The nanobody studied here covered a mostly helical surface on a DUF2267 domain-containing protein from Microvirga. The patch combined a helix and loop in the middle of the chain with a later pair of helices and the turn between them. All complexes were modelled, and every binding outcome was predicted from those models rather than measured.

Target sequence: MLNDRLRDFIDSVAETGRVSDADVTKLQEDILKGGIASRIEVESLLALDRAVEAAESWGRVLTKLVVDFIVWNRAPQGAVSGDDALWLSTVLEISGPSPNAMNIAYGILDAAGHVDVALLDFIMRGRQQARLSQMAA

Starting nanobody: QVQLVESGGGLVQPGGSLRLSCVASGFTISDYFINWFRQAPGKEREFVAGVYPDGDTKYYADSVKGRFTVSRDDAKNTVYLQMNSLKPEDTGVYYCKRFDEETIENLWGQGTQVTVSS

Computed backbone of the complex, before any changes:
Amino acid sequence: MLNDRLRDFIDSVAETGRVSDADVTKLQEDILKGGIASRIEVESLLALDRAVEAAESWGRVLTKLVVDFIVWNRAPQGAVSGDDALWLSTVLEISGPSPNAMNIAYGILDAAGHVDVALLDFIMRGRQQARLSQMAA
Amino acid sequence: QVQLVESGGGLVQPGGSLRLSCVASGFTISDYFINWFRQAPGKEREFVAGVYPDGDTKYYADSVKGRFTVSRDDAKNTVYLQMNSLKPEDTGVYYCKRFDEETIENLWGQGTQVTVSS
């Protein structure tokens, strides 16, 4: 279930098409002060990331919020279950290997002790896709 | 050669304290998140504590909050785990770990044994 305040924030930002530094501060320090609470909130924020132009701080805060949710705020702490890894890799794949999607995946591998096969596969495909795109250009 | 080497483990009575060290060689810890894991016999390796490069952003497993403190001294290339109020369930081999984005691999130390027993 999506938090009413988060839904209102997303609708407002999507309407303007932009996430400002002030919007990021409000999200991190007020609306999501307790962090992301559900998969639906992750999915909604990643959808917003695909839809808007964002200030520099957005990528950093988005990455921190997602890493906190998946690695630190779920059992087992410091690990990502196979189910969570499959789900998140699927959600990240919707954007393709965007800079923020790649940074989130790297941040998870940095934080977790277990090397997640689904997320490793996503990263390796993203690195390959970037390399091939440079060759075609 | 890139290494992490843990030390400071030993035998201690319940309620006692130990301080573990994780010394890095072949690289500097200044840009890396360093975390501690432990593994009891017959169990999976579990997260204990970690510290980000800023030295202030720290995470703890729920089972150790309030009893363990992680810290880093970048000048000594070392991360510490101060373990207080130790319990028998804290027994295990303690490892420190770093992740490398370029190789997509974890670097683990060899581990140090902590035994909490009367």
């Amino acid at each position: 279930m999506l938090n009413d305040r988060l839904r209102d924030f997303i609708d407002s930002v999507a309407e303007t098409g932009r996430v400002s530094d002030a919007d990021v501060t409000k999200l991190q320090e007020d609306i999501l002060k307790g962090g992301i609470a559900s998969r639906i909130e992750v999915e909604s924020l990643l959808a917003l990331d695909r839809a808007v132009e964002a200030a520099e701080s957005w990528g950093r805060v988005l990455t921190k919020l997602v890493v906190d949710f998946i690695v630190w705020n779920r059992a087992p702490q410091g690990a990502v279950s196979g189910d969570d890894a499959l789900w998140l890799s699927t959600v990240l794949e919707i954007s393709g290997p965007s800079p923020n999607a790649m940074n989130i995946a790297y941040g998870i591998l940095d934080a977790a002790g277990h090397v997640d096969v689904a997320l490793l596969d996503f990263i390796m495909r993203g690195r390959q896709q970037a390399r091939l795109s440079q060759m075609a250009a | 050669q890139v290494q992490l080497v843990e030390s400071g483990g030993g035998l201690v009575q319940p309620g006692g304290s130990l301080r573990l060290s994780c010394v890095a060689s072949g690289f500097t810890i200044s840009d890396y998140f360093i975390n501690w894991f432990r593994q009891a016999p017959g169990k999976e390796r579990e997260f204990v504590a970690g510290v980000y490069p800023d030295g202030d952003t720290k995470y703890y497993a729920d089972s150790v909050k309030g009893r363990f403190t992680v810290s880093r001294d970048d000048a000594k290339n070392t991360v510490y785990l101060q373990m207080n109020s130790l319990k028998p369930e804290d027994t295990g081999v303690y490892y420190c770990k770093r992740f490398d984005e370029e190789t997509i691999e974890n670097l683990w130390g060899q581990g140090t044994q902590v035994t909490v027993s009367s």

Residues are numbered sequentially along each chain, not by an antibody scheme. Every replacement was made in the nanobody, and each variant was compared with its parent, the best design up to that point.

## Variant 1: N35Y and N106V

Computed binding went down sharply with N35Y in CDR1 and N106V in CDR3. In the parent, Asn35 and Asn106 had hydrogen-bonded to the target backbone at Ala111 and Gly113, respectively. The variant could not be placed reliably. Tyrosine may have been too bulky, and valine's side chain cannot form hydrogen bonds. The starting design remained the parent.

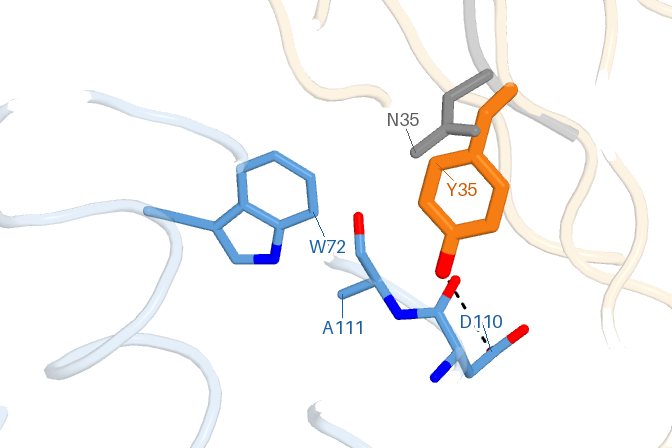
N35Y near target Trp72, Asp110 and Ala111, with the old side chain gray, the new one orange and target residues blue. Throughout, dashed lines are the polar contacts of just the one model drawn; the text follows the consensus of the predictions, so the two can differ.

## Variant 2: I104V and N106Q

The CDR3 replacements I104V and N106Q were expected to hurt. Ile104 had rested against target Leu120 and Arg127, whereas the shorter valine left Leu120 and met Ile123, Met124 and Arg127. Gln106 hydrogen-bonded to the target backbone at Leu109 and Ala112 instead of Gly113, and framework Phe47 lost contact with target Gln77. The new contacts apparently did not repay the losses, and neither replacement was kept.

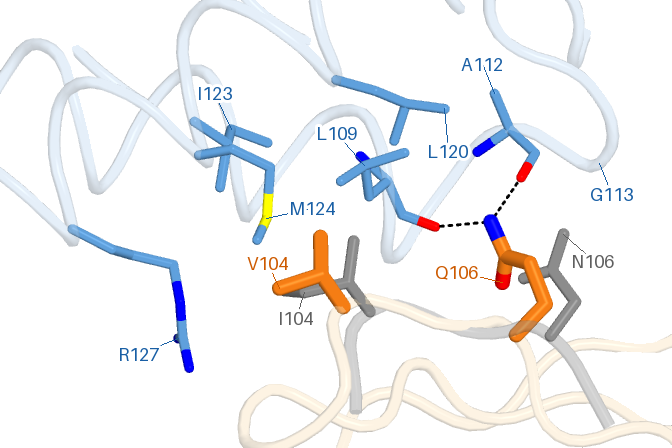
I104V and N106Q with target Leu109, Ala112, Gly113, Leu120, Ile123, Met124 and Arg127.

## Variant 3: Y59K and I104L

Y59K in CDR2, together with I104L, was predicted to stabilize the complex. Tyr59 had hydrogen-bonded to target Lys64 and Asp68. Lys59 formed a salt bridge with Asp68 and, like the tyrosine, lay against target Trp72. Leu104 kept target Leu120 and traded Arg127 for the nonpolar Met124. Charge pairing and a better hydrophobic fit could both have contributed. This variant became the parent.

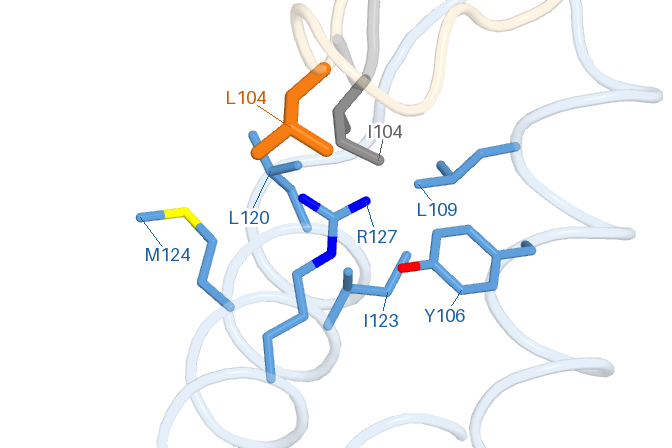
I104L among target Tyr106, Leu109, Leu120, Ile123, Met124 and Arg127.

## Variant 4: F33N and L104F

The modelled interaction got much weaker with F33N in CDR1 and L104F. Phe33 had covered target Val67, Gly107, Asp110 and Ala111, while Leu104 had sat against target Leu120 and Met124. No dependable complex emerged. Asparagine removed a nonpolar surface, and a rigid ring may have fitted poorly at 104. The parent stood.

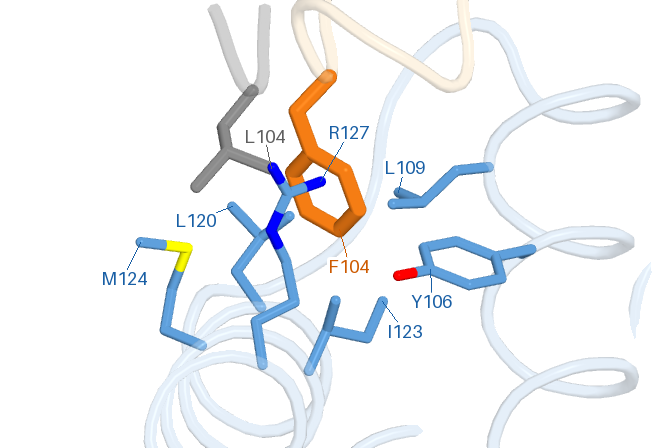
L104F beside the target patch around Leu120, Ile123 and Met124.

## Variant 5: F99T and N106E

F99T and N106E, both in CDR3, were predicted to be very harmful. Phe99 had spread over target Tyr106, Leu109, Asp110 and Val115, an area too broad for threonine to cover. Glutamate, unlike Asn106, could not donate a hydrogen bond to the backbone of target Gly113. Both explanations are tentative because the binding geometry was uncertain. The pair was dropped.

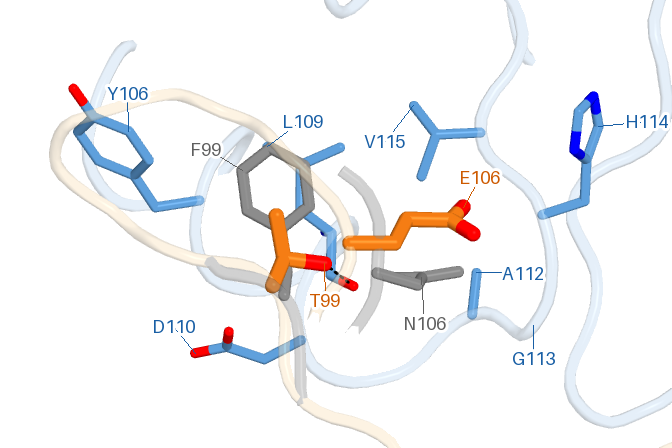
F99T and N106E near target Tyr106, Leu109, Asp110, Gly113 and Val115.

## Variant 6: R98N and L104R

Combining R98N in CDR3 with L104R was expected to hurt badly. Arg98 had only grazed target Asp110, though it may have supported its own loop. Arginine at 104 brought a charge to the site of target Leu120 and Met124, near the positive Arg127. Modelling gave no trustworthy arrangement to test either idea, and the parent was retained.

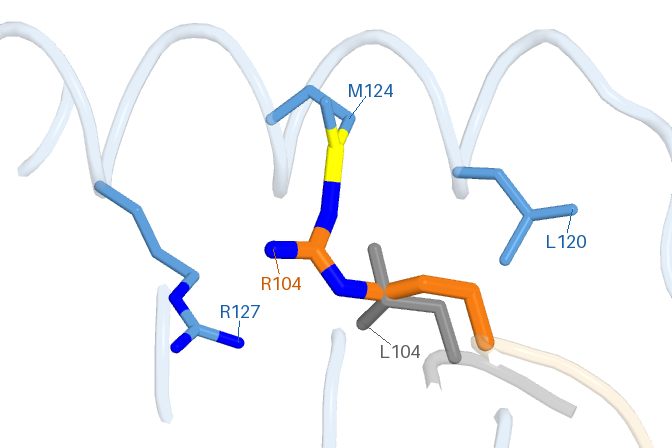
L104R with target Leu120, Met124 and Arg127.

## Variant 7: I34V and Y52I

Computed binding went up with I34V in CDR1 and Y52I in CDR2. Neither residue at 34 touched the target consistently. Ile52 stayed against target Lys64 and Trp72 but lacked the tyrosine's hydrogen bonds to Asp68 and Trp72. Elsewhere, the nanobody's Phe33 reached target Trp72, Phe37 met Ala112, and the Tyr60 backbone hydrogen-bonded to Gln77. The benefit may therefore have come indirectly, from a shift in seating. Both replacements entered the new parent.

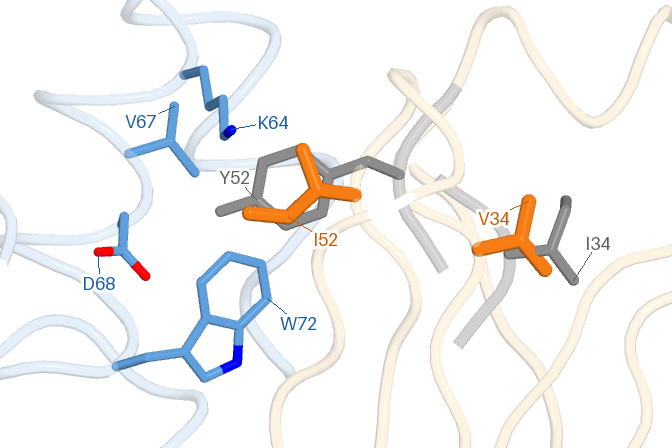
Y52I and I34V with target Lys64, Val67, Asp68 and Trp72.

## Variant 8: F33L and I52Y

F33L, paired with the reversion I52Y, was predicted to be helpful. Leu33 retained target Asp110 and Ala111 but gave up the phenylalanine's contacts with Val67, Trp72 and Gly107. Tyr52 left target Lys64 and regained its hydrogen bond to Trp72. In CDR3, the Glu102 backbone bonded to target Arg127, and Leu104 reached Tyr106. These gains may have outweighed the smaller footprint at 33 and the approach of Lys59 to the like-charged target Lys64. This design took over as parent.

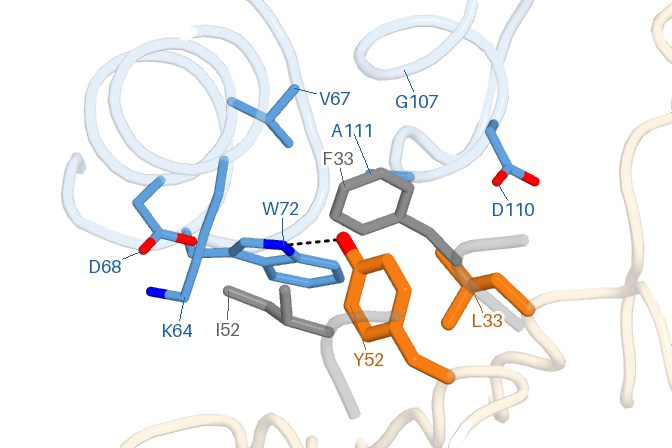
F33L and I52Y near target Lys64, Val67, Trp72, Asp110 and Ala111.

## Variant 9: L33F and N106D

L33F with N106D was predicted to destabilize the complex greatly. Phe33 added target Trp72 and Gly107 to the leucine's contacts, while Asp106, like the parent's asparagine, only brushed the target. The nanobody's Tyr60 and Glu102 lost their backbone hydrogen bonds. Earlier parents had tolerated Phe33, which casts suspicion on a negative charge beside the target's turn, although this variant did not isolate it. Neither change was adopted.

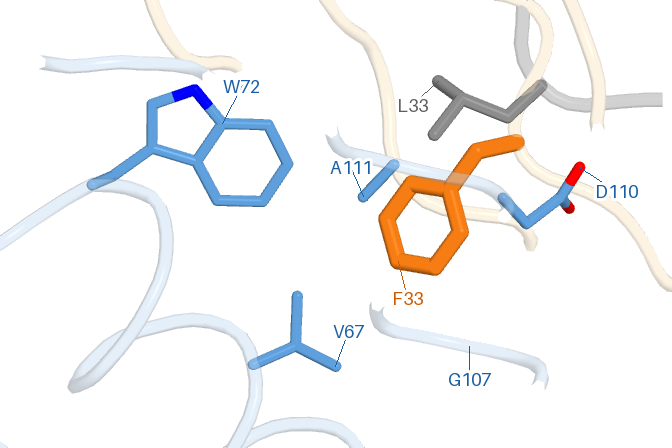
L33F with target Val67, Trp72, Gly107, Asp110 and Ala111.

## Variant 10: L33P and F99Y

With L33P and F99Y, computed binding fell steeply. Leu33 and Phe99 had both leaned on target Asp110, with Ala111 and Leu109 as their respective other partners. The variant had no well-defined position on the target. Proline may have distorted the CDR1 backbone, and tyrosine added a hydroxyl that could be hard to bury. The parent was unchanged.

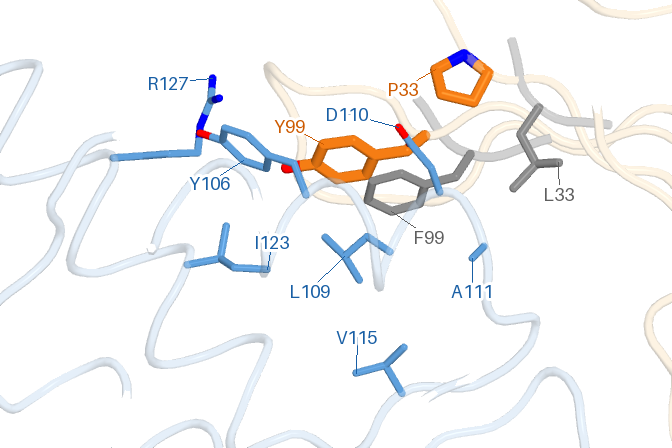
F99Y and L33P near target Tyr106, Leu109, Asp110 and Ala111.

## Variant 11: F99L and N106G

The modelled interaction got weaker with F99L and N106G. Leu99 touched target Leu109 and Asp110, as phenylalanine had. Gly106 lost even the asparagine's light contact with the target, and the nanobody's Glu101 slipped off target Tyr106. A smaller side chain at 99 or a more flexible CDR3 could account for the decline. The variant was set aside.

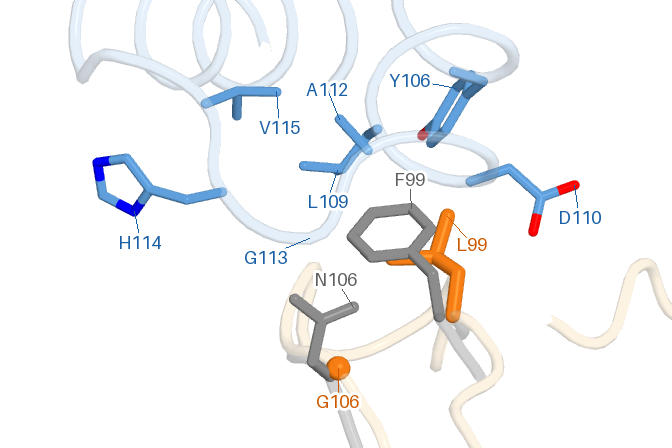
F99L and N106G with target Tyr106, Leu109, Asp110 and the turn from Ala112 to Val115.

## Variant 12: Y52F and F99Y

Y52F and F99Y together were expected to hurt considerably. Phe52 still lay against target Trp72 but had no hydroxyl to bond with it. Tyr99 kept target Leu109 and Asp110 and added Tyr106, which the nanobody's Glu101 and Leu104 no longer touched. The longer side chain may have displaced those neighbours. The missing hydrogen bond was an incomplete explanation, since Ile52 had also lacked it. The parent stayed in place.

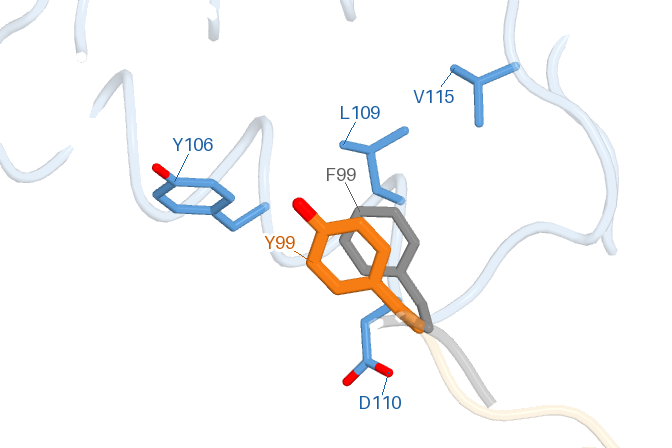
F99Y among target Tyr106, Leu109, Asp110 and Val115.

## Variant 13: L33I and E101R

L33I combined with E101R in CDR3 was predicted to be strongly harmful. Ile33 held target Asp110 but lost Ala111. Arg101 preserved the glutamate's contact with target Tyr106 and its backbone bond to Arg127, and added a salt bridge with Asp110. That bridge did not rescue the design, perhaps because the nanobody's Tyr60 and Glu102 lost their backbone hydrogen bonds. Both replacements were discarded.

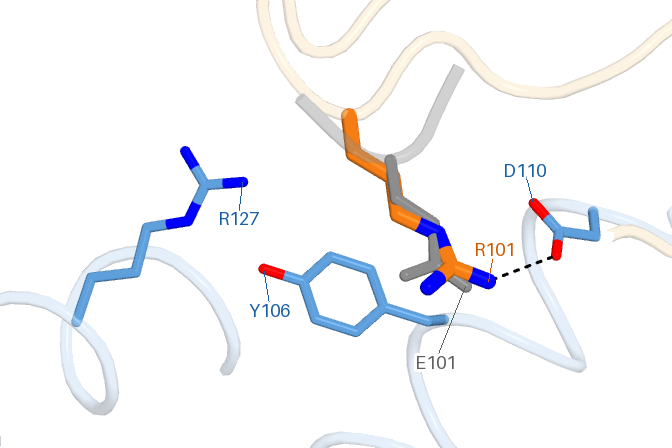
E101R with target Tyr106, Asp110 and Arg127.

## Variant 14: L33K and E101K

Computed binding dropped a long way with L33K and E101K. Lys33 touched target Asp110 without forming a salt bridge, and lost the leucine's contact with Ala111. Lys101 kept the glutamate's contacts, but the nanobody's Tyr52 and Tyr60 lost hydrogen bonds to target Trp72 and Gln77. As with arginine, a positive charge at 101 may have been unwelcome near target Arg127. The parent was kept.

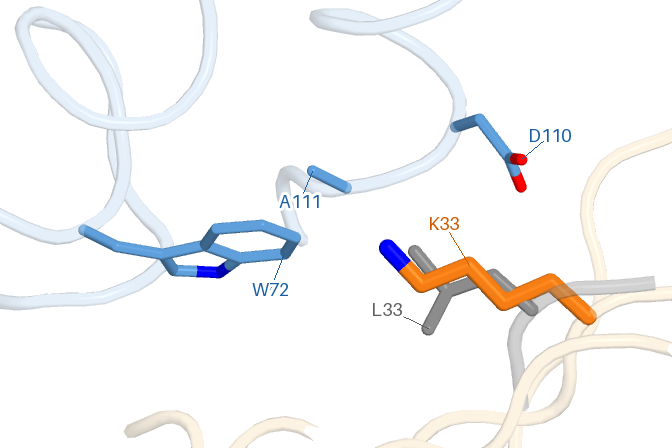
L33K beside target Trp72, Asp110 and Ala111.

## Variant 15: F99R and L104A

F99R and L104A were predicted to destabilize the complex severely. Arg99 kept the phenylalanine's partners and made a salt bridge with target Asp110, but came close to the like-charged Arg127. Leu104 had nestled among target Tyr106, Leu120, Ile123, Met124 and Arg127, a patch that alanine scarcely reached. Repulsion and lost hydrophobic contact probably outweighed the bridge, and the variant went no further.

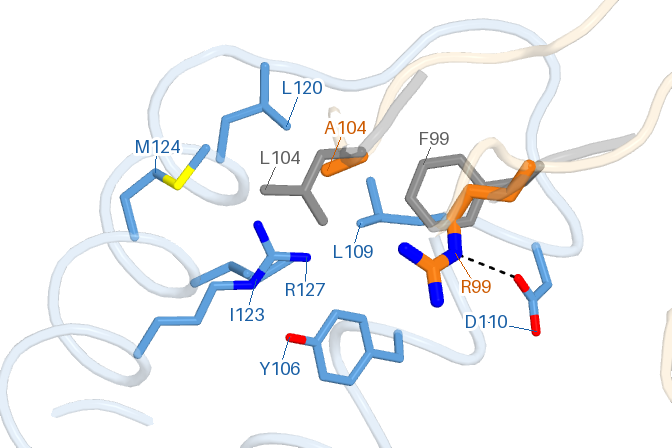
F99R and L104A with target Tyr106, Asp110, Leu120, Met124 and Arg127.

## Variant 16: L33F and L104Q

The modelled interaction became far weaker with L33F and L104Q. Phe33 gained target Val67 and Gly107 but lost Ala111. Gln104 kept only Leu120 and Met124 of the leucine's target partners, placing a polar amide against nonpolar side chains, a plausible cost. The nanobody's Phe47 and Tyr60 also lost hold of target Gln77. Neither replacement was carried forward.

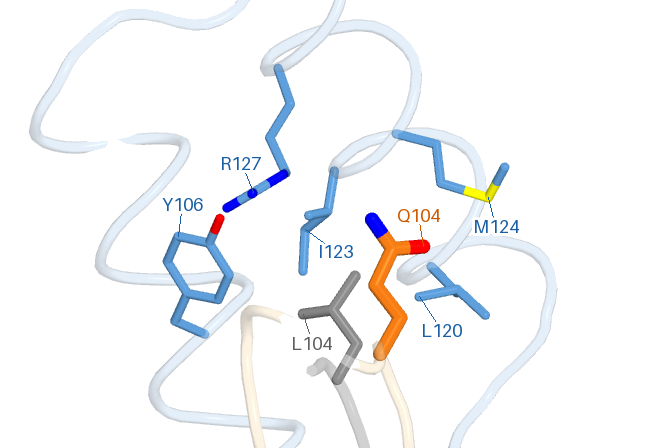
L104Q among target Tyr106, Leu120, Ile123, Met124 and Arg127.

## The resulting design

Variant 8 was the best overall. It carried F33L, I34V, Y59K and I104L, had a confidently modelled interface, and was predicted to bind far better than the starting nanobody.

Final sequence: QVQLVESGGGLVQPGGSLRLSCVASGFTISDYLVNWFRQAPGKEREFVAGVYPDGDTKKYADSVKGRFTVSRDDAKNTVYLQMNSLKPEDTGVYYCKRFDEETLENLWGQGTQVTVSS

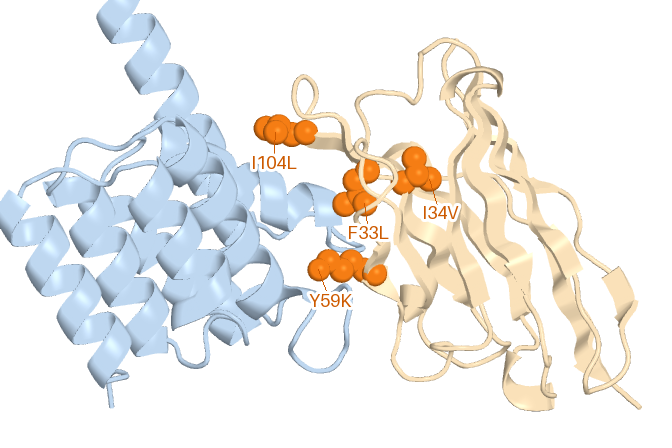
The whole final complex, with the target pale blue, the nanobody pale orange and side chains that differ from the start as orange spheres.

## What this target wants

Because replacements came in pairs, preferences at single positions are inferences. The predictions favored moderately sized hydrophobic side chains on the nanobody: Leu104 against the target patch around Leu120 and Met124, Phe99 over Leu109 and Asp110, and Leu33 over Asp110 and Ala111. On the other side of the site, they favored Lys59 paired with target Asp68, and Tyr52 against Trp72, although isoleucine also served there.

The nanobody's Asn35 and Lys97 hydrogen-bonded to the target backbone from Asp110 to Ala112. Framework Phe37 and Trp108 covered target Gly113, while Phe47 and the backbones of Tyr60 and Asp62 held Gln77. These contacts, along with Asn106, look worth preserving.

The predictions argued against polar, charged, smaller or aromatic residues at 104, positive charge at 99 or 101, and negative charge at 106. They also disfavored tyrosine at 35 or 99, and polar residues, proline or isoleucine at 33. New salt bridges to target Asp110 did not improve computed binding in designs that also gave up nonpolar contacts and backbone hydrogen bonds.